Interviewer: The binder covers a largely helical surface of the rhodanese domain-containing protein CG4456, where aromatic and aliphatic patches lie among polar and charged side chains.

The target is: MIGAKVLKYDRCAAPKSLTKATRLMEYSNAWPSFVKHYCSVINDIEIVSYEYIKQLKNRPNILLIDVREPQELKETGQIPSSINIPLGQIANELGPNVDRDTFKAKYGREKPEKNSEIIFHCRIGKRSQNAAELARTLGFQNTKNYLGSWLEWAEKEGLPK

The starting 64-residue minibinder is: DLYEEALKLASSQGMSKEAFEAVVENLLKRDMKDPKSLSKEIRRELIIIFLAHRFENILNDKKD

Backbone model:
């Protein structure tokens, strides 16, 4: 619910210029259920706790992805066992352009299957919400957001924010 | 036009054309089975509009 409060409704709303840009939207009676259908793809992103993240060392089949830019990781460090894929590269790296062997060579982890559990985090949880939703549009069915993200992790671990 | 506008937004965040097309095709695959209301071409255009809005939001969120 917390992630939904942040940006859920704005993210599902049509663009302000939609009626002007979508001349084929003359079938306007279908648009509300169309938007609701596709927004349901991203509506149920589960929020996970710091304690859940602490347990990931015992769950090697769960992939934790830090979507911050690499310079941010250089400045603060990263959560153990996480891999770094910047938000702008999520669709490229999880999509069909990067095969399993390439992903494994690059990240040292198996490329996730569509039903694999994938957790995203960033600095404050906004970019990672976007990443989890984007992965859903690629067909990954079990994406989650560590909403506390680096700020919470750093506070609880005594690390730089 | 609309396709190119959405692709431009996707590209501005670093997404390749191939990745953008994979998202479109996956959403088409998930589409509702309602053959009376919407052709595949119309559904594809609606998906592109939906994605353009998503990409605008992603660009705004990269600033935090």
């Amino acid at each position: 619910m917390i992630g939904a409060k942040v940006l859920k409704y704005d993210r599902c709303a049509a663009p302000k210029s939609l009626t002007k840009a979508t001349r084929l939207m003359e079938y306007s009676n279908a648009w509300p259920s169309f938007v609701k259908h596709y927004c349901s793809v991203i509506n149920d992103i589960e929020i996970v706790s710091y304690e859940y993240i602490k347990q990931l060392k015992n769950r090697p089949n769960i992939l934790l992805i830090d979507v911050r830019e690499p310079q941010e990781l250089k400045e603060t460090g990263q959560i153990p066992s996480s891999i770094n894929i910047p938000l702008g590269q999520i669709a490229n790296e999880l999509g069909p352009n990067v095969d399993r062997d390439t992903f494994k060579a690059k990240y040292g982890r198996e490329k996730p299957e569509k039903n694999s559990e994938i957790i995203f985090h960033c600095r404050i949880g906004k970019r990672s919400q976007n990443a989890a939703e984007l992965a859903r549009t690629l067909g990954f069915q079990n994406t989650k957001n560590y909403l506390g993200s680096w700020l919470e992790w750093a506070e609880k671990e005594g690390l730089p924010k | 036009d609309l396709y190119e506008e959405a692709l431009k937004l996707a590209s501005s965040q670093g997404m390749s054309k191939e990745a953008f097309e994979a998202v479109v095709e996956n959403l088409l695959k998930r589409d509702m089975k309602d053959p009376k209301s919407l052709s595949k071409e119309i559904r594809r255009e609606l998906i592109i509009i939906f994605l353009a809005h998503r990409f605008e939001n992603i660009l705004n969120d990269k600033k935090d």

What kind of evidence do we have?

Designer: The complexes are computer models, and every outcome is a prediction drawn from them, not a measurement. Each variant is compared with the baseline, the best design so far.

Interviewer: What does L46M/I49E/A52I do in the binder's third helix?

Designer: It comes out ahead in the prediction and becomes the baseline. M46 keeps leucine's contacts with target W31 and F34 and adds L24. E49 still lies against W31, but also reaches target L18 and hydrogen-bonds to T19 and the K20 backbone. I52 meets K20, where alanine had no stable partner. The wider coverage probably helps, though no single substitution can take the credit.

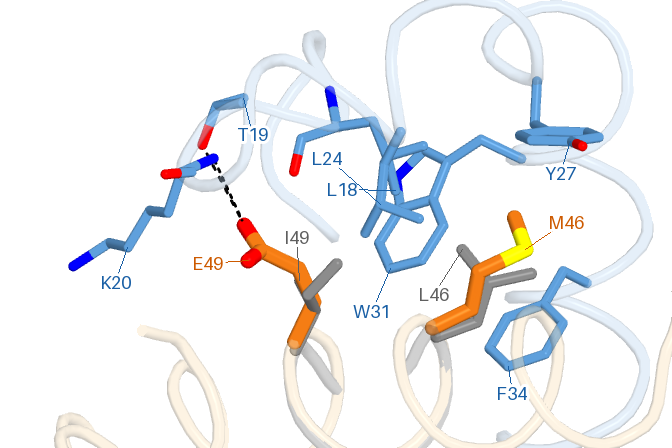
I49E and L46M near target T19, K20, L24, W31 and F34, with old side chains gray, new ones orange and target residues blue. Dashes in these pictures mark polar contacts in a single prediction; only those that persist from model to model count as bonds in the text.

Interviewer: And A22G/N26R, in the second helix?

Designer: That ranks far lower, with no reliable binding pose. Binder A22 rests on target P96, while N26 hydrogen-bonds to the T137 backbone and leans on L138. Glycine removes a methyl group and can loosen a helix, and arginine may be too long for that hydrogen bond. Either could be responsible.

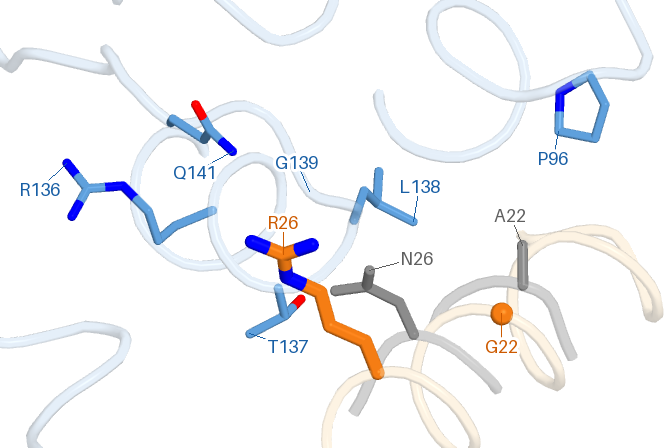
N26R and A22G beside target P96, T137 and L138.

Interviewer: How does Q13P/E49W/I52E fare?

Designer: It falls far behind in the prediction, and the model cannot place it confidently. Binder Q13 only grazes target G88, but proline could disrupt the first helix. Tryptophan cannot reproduce E49's hydrogen bonding, and glutamate replaces the hydrophobic I52 against target K20. These effects cannot be separated.

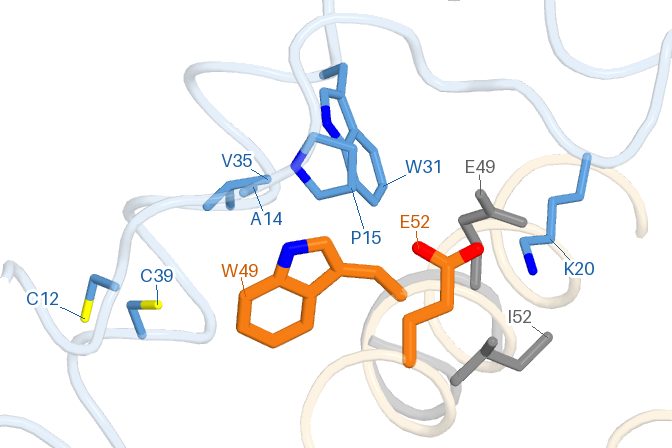
E49W and I52E, overlaid on the earlier design's pose, near target P15, K20 and W31.

Interviewer: What about L2K/N57R?

Designer: This pair ranks higher and is carried forward. Binder N57 scarcely reaches target N130, whereas R57 lies along Y9 and R11 and hydrogen-bonds to the backbone of D10 and R11, despite R11's like charge. In the first helix, K2 gives up leucine's packing on target K20 and A21. The arginine is the likelier contributor, but it is not tested alone.

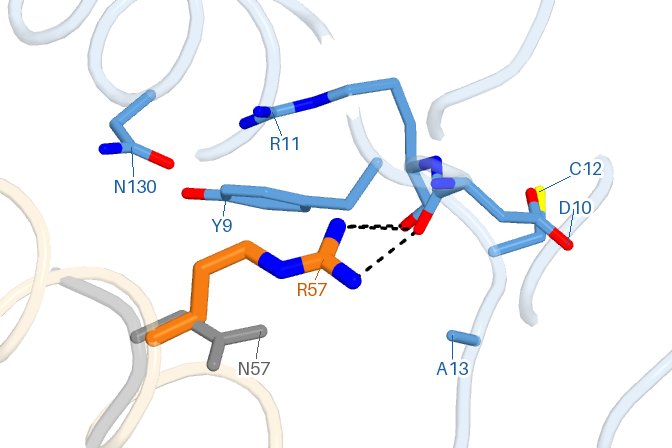
N57R beside target Y9, D10, R11 and N130.

Interviewer: Suppose the glutamate shrinks, with E49S?

Designer: The ranking stays about level, so E49 remains. In this baseline it packs against target L18 and W31, while serine just brushes L18 and L24. That packing appears to contribute little.

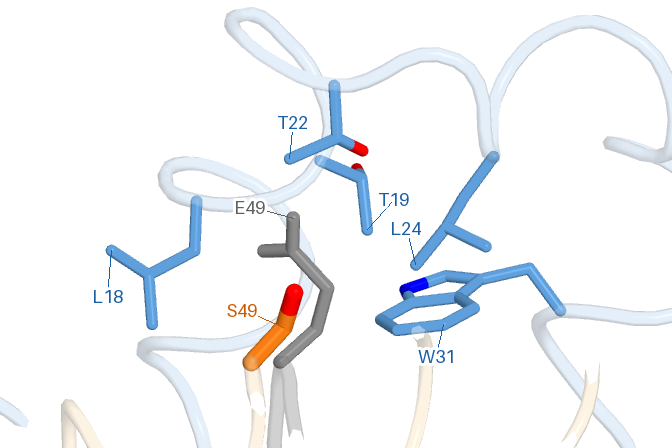
E49S near target L18, L24 and W31.

Interviewer: And R54A, along the same helix?

Designer: Alanine ranks much lower. Binder R54 hydrogen-bonds to the backbone of target R11 and packs against I42, and A54 keeps no lasting contact. Binder R57 also loses its bond to the D10 backbone, gaining a salt bridge to E133 instead. The long arginine seems to anchor this region.

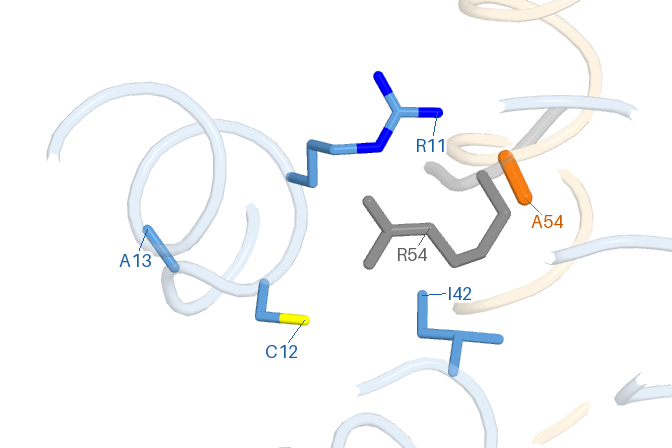
R54A beside target R11 and I42.

Interviewer: What happens with K36Q, in a binder loop?

Designer: The prediction hardly moves, and lysine stays. K36 only skims target N29, and glutamine has no consistent partner, which suggests a peripheral position.

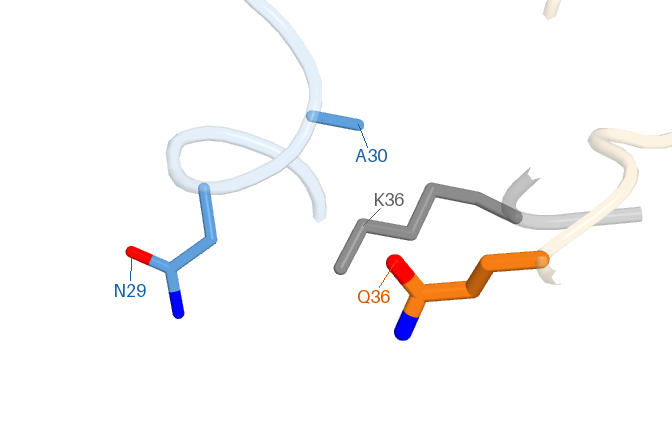
K36Q near target N29 and A30.

Interviewer: How does R54Q compare?

Designer: It comes out behind the baseline, though by less than alanine does. Glutamine retains a faint contact with target I42 but loses the R11 backbone bond, and binder R57 again trades D10 for E133. Polarity alone apparently cannot replace arginine's reach and hydrogen-bonding tip.

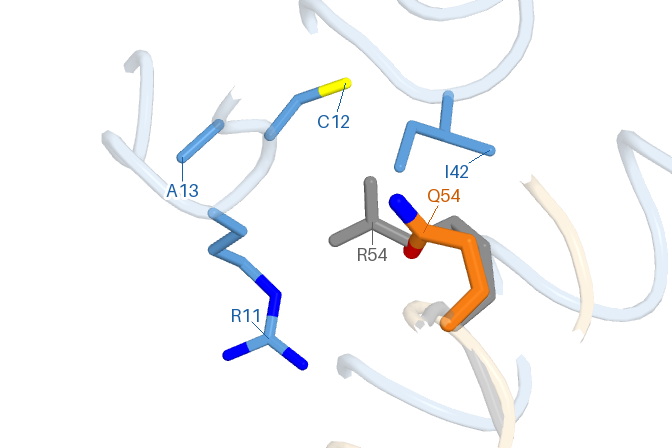
R54Q beside target R11 and I42.

Interviewer: What does S16D/E45R give?

Designer: A far lower rank. Binder S16, in a loop, hydrogen-bonds to target N92 through both backbone and side chain; aspartate bonds to N97 instead, and neighboring binder residues lose packing. In the third helix, E45 forms a salt bridge with target R23 and touches L24. Arginine loses both contacts and may be repelled by R23. Either substitution could account for the drop.

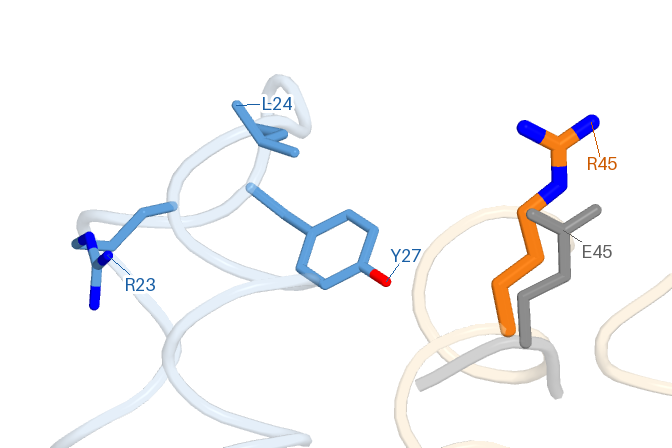
E45R near target R23, L24 and Y27.

Interviewer: And L27A/D64N?

Designer: It lands well behind in the prediction, without a dependable pose. Binder L27, in the second helix, packs among target Y38, V41 and T137, a space alanine would probably leave underfilled. Asparagine also removes the side-chain charge that terminal D64 offers target K126.

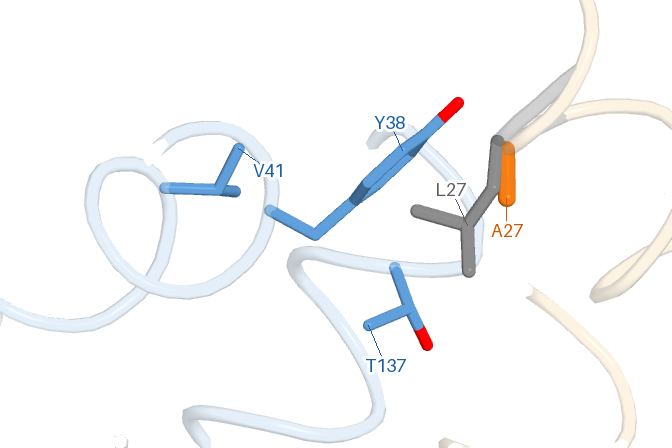
L27A among target Y38, V41 and T137.

Interviewer: What about its neighbor, with L28F?

Designer: That variant ranks lower. Binder L28 has no regular target partner, and the ring adds only a glancing contact with Y38. Packing shifts elsewhere, with binder E45 leaving target L24 and E49 leaving L18, but the contacts offer no clear explanation.

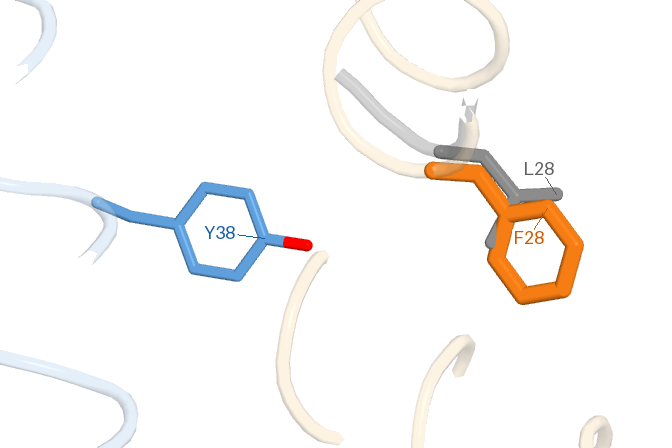
L28F near target Y38.

Interviewer: How does A19D/L38I turn out?

Designer: Far behind in the prediction, with no convincing placement. Binder A19, in the second helix, sits against target A91 and N92, where aspartate could bring crowding and a buried charge. Isoleucine also reshapes loop residue L38, which packs on target Y27, so the cause is ambiguous.

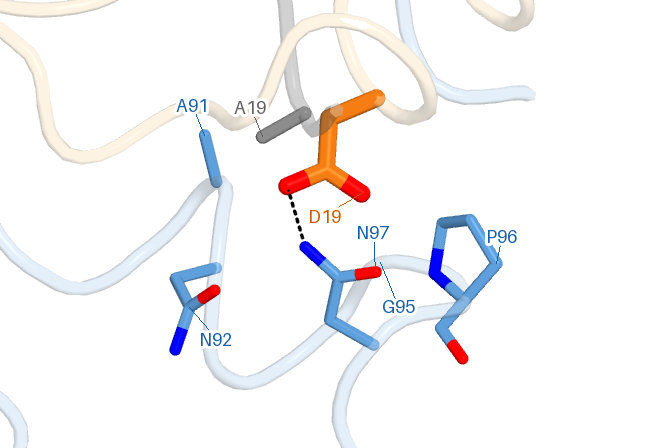
A19D beside target A91, N92 and P96.

Interviewer: What does one extra methylene do in D61E?

Designer: The variant ranks lower. Near the end of the third helix, D61 hydrogen-bonds to target Y9 and N130. Glutamate keeps N130 but exchanges Y9 for a salt bridge with R11. The shorter acid may simply fit better, and a new salt bridge is no guarantee of a gain.

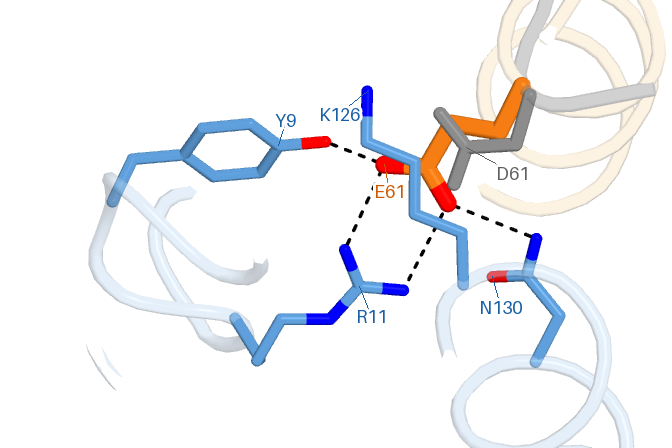
D61E among target Y9, R11, K126 and N130.

Interviewer: And F50Y/K62Q, both in that helix?

Designer: Together they rank much lower. Binder F50 packs against target Y38 and C39, while tyrosine shifts to V35 and Y38, and binder R54 loses its R11 backbone bond. Q62 also gives up lysine's contact with target L87. The hydroxyl may suit this hydrophobic patch poorly, but its effect is not isolated.

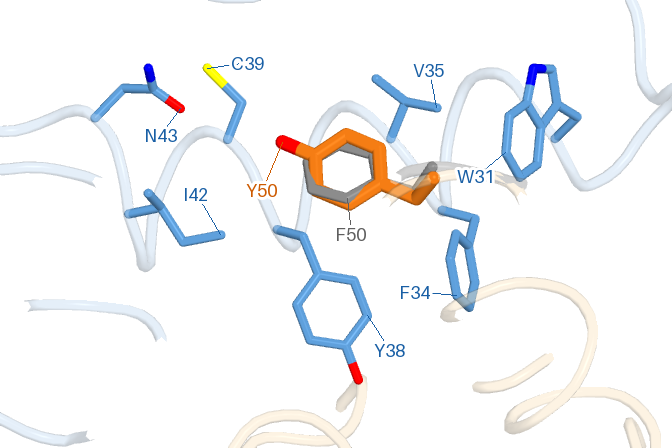
F50Y among target V35, Y38 and C39.

Interviewer: What about K62M?

Designer: Methionine comes out ahead in the prediction and joins the baseline. Both side chains pack on target L87, so the partner is unchanged. Plausibly, methionine offers that leucine a similarly flexible chain without bringing a charge near it.

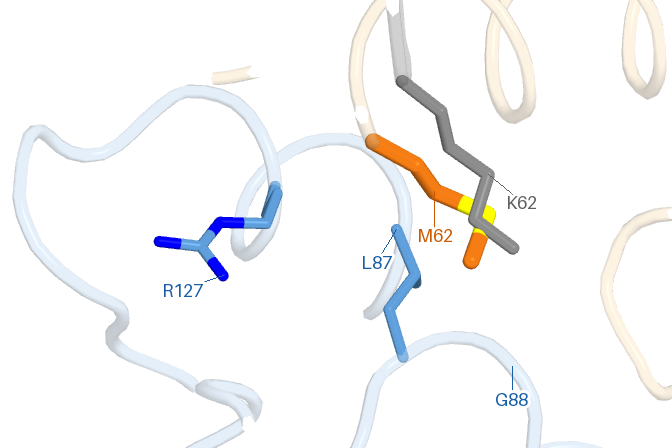
K62M beside target L87, G88 and R127.

Interviewer: How does D31F/I42E/H53F do?

Designer: It ranks below the baseline. Loop residue D31 hardly meets target H37, whereas F31 packs on F34, H37 and Y38. In the third helix, F53 settles on target P15, which histidine only grazes, and E42 keeps isoleucine's contact with Y27. However, binder L27 loses its packing and backbone bond with Y38, and M32 leaves H37. The rings may displace useful contacts, or the acid may suit Y27 poorly.

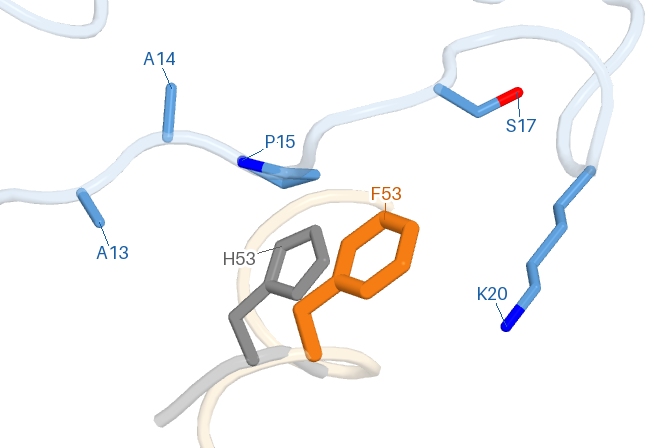
H53F near target A13, A14 and P15.

Interviewer: And A19R by itself?

Designer: It drops far behind in the prediction, and no trustworthy pose emerges. Alanine's methyl nestles against target A91 and N92, probably leaving no room for arginine. Together with the aspartate variant, this suggests the position needs to stay small and uncharged.

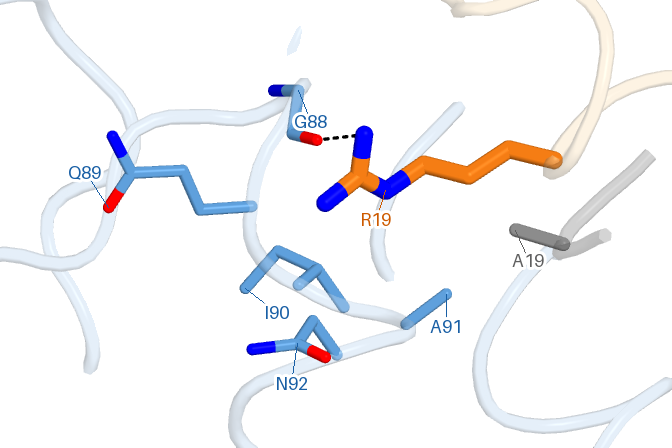
A19R beside target A91 and N92.

Interviewer: What comes of V23I/I42L/D64Q?

Designer: It ranks about even, so the baseline stands. In the second helix, I23 adds target T137 to valine's contact with L138, and L42 still packs on Y27. Q64 loses the salt bridge to target K126. These positions seem tolerant, although gains and losses could cancel.

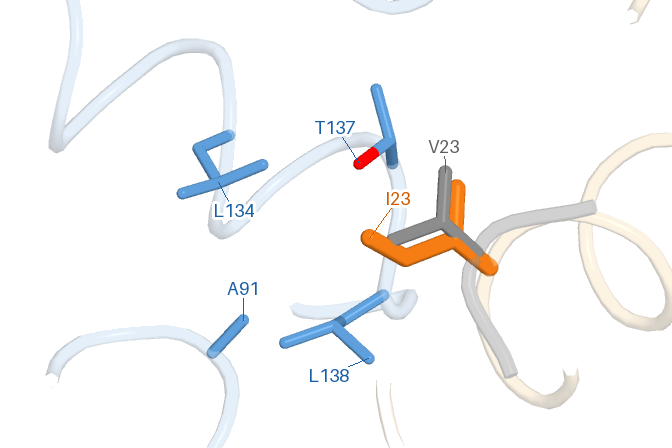
V23I near target L134, T137 and L138.

Interviewer: Which design is the best overall?

Designer: The one carrying L2K/L46M/I49E/A52I/N57R/K62M. It ranks far higher than the start, with a confidently predicted interface.

Its sequence is: DKYEEALKLASSQGMSKEAFEAVVENLLKRDMKDPKSLSKEIRREMIIEFLIHRFERILNDMKD

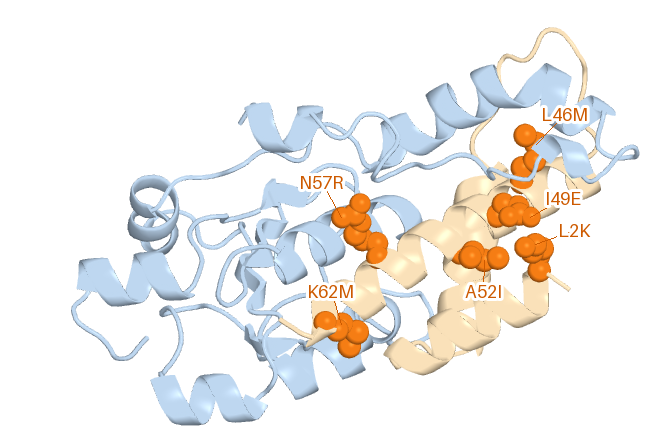
The final complex, with the target pale blue, the binder pale orange and side chains changed from the start as orange spheres.

Interviewer: So what does this target want from a binder?

Designer: The predictions favor a hydrophobic center, with binder L27, M46, I47 and F50 covering the patch around target W31, F34 and Y38. Beside target A91 and N92, they favor a small A19, along with loop hydrogen bonds from G14 and S16 to N92. Binder A22 and N26 extend that edge to target P96 and T137.

Along the third helix, they favor arginine at 54, and probably 57, reaching the target backbone at D10 and R11. They also prefer the short acid D61 by target N130 and a nonpolar M62 against L87. Binder positions 36 and 49 look more forgiving.

The predictions argue against bulk or charge at binder position 19, shortening R54, lengthening D61 and putting phenylalanine at 28. Combined substitutions also caution, less firmly, against trimming L27, adding a hydroxyl to F50 or placing a positive charge opposite target R23.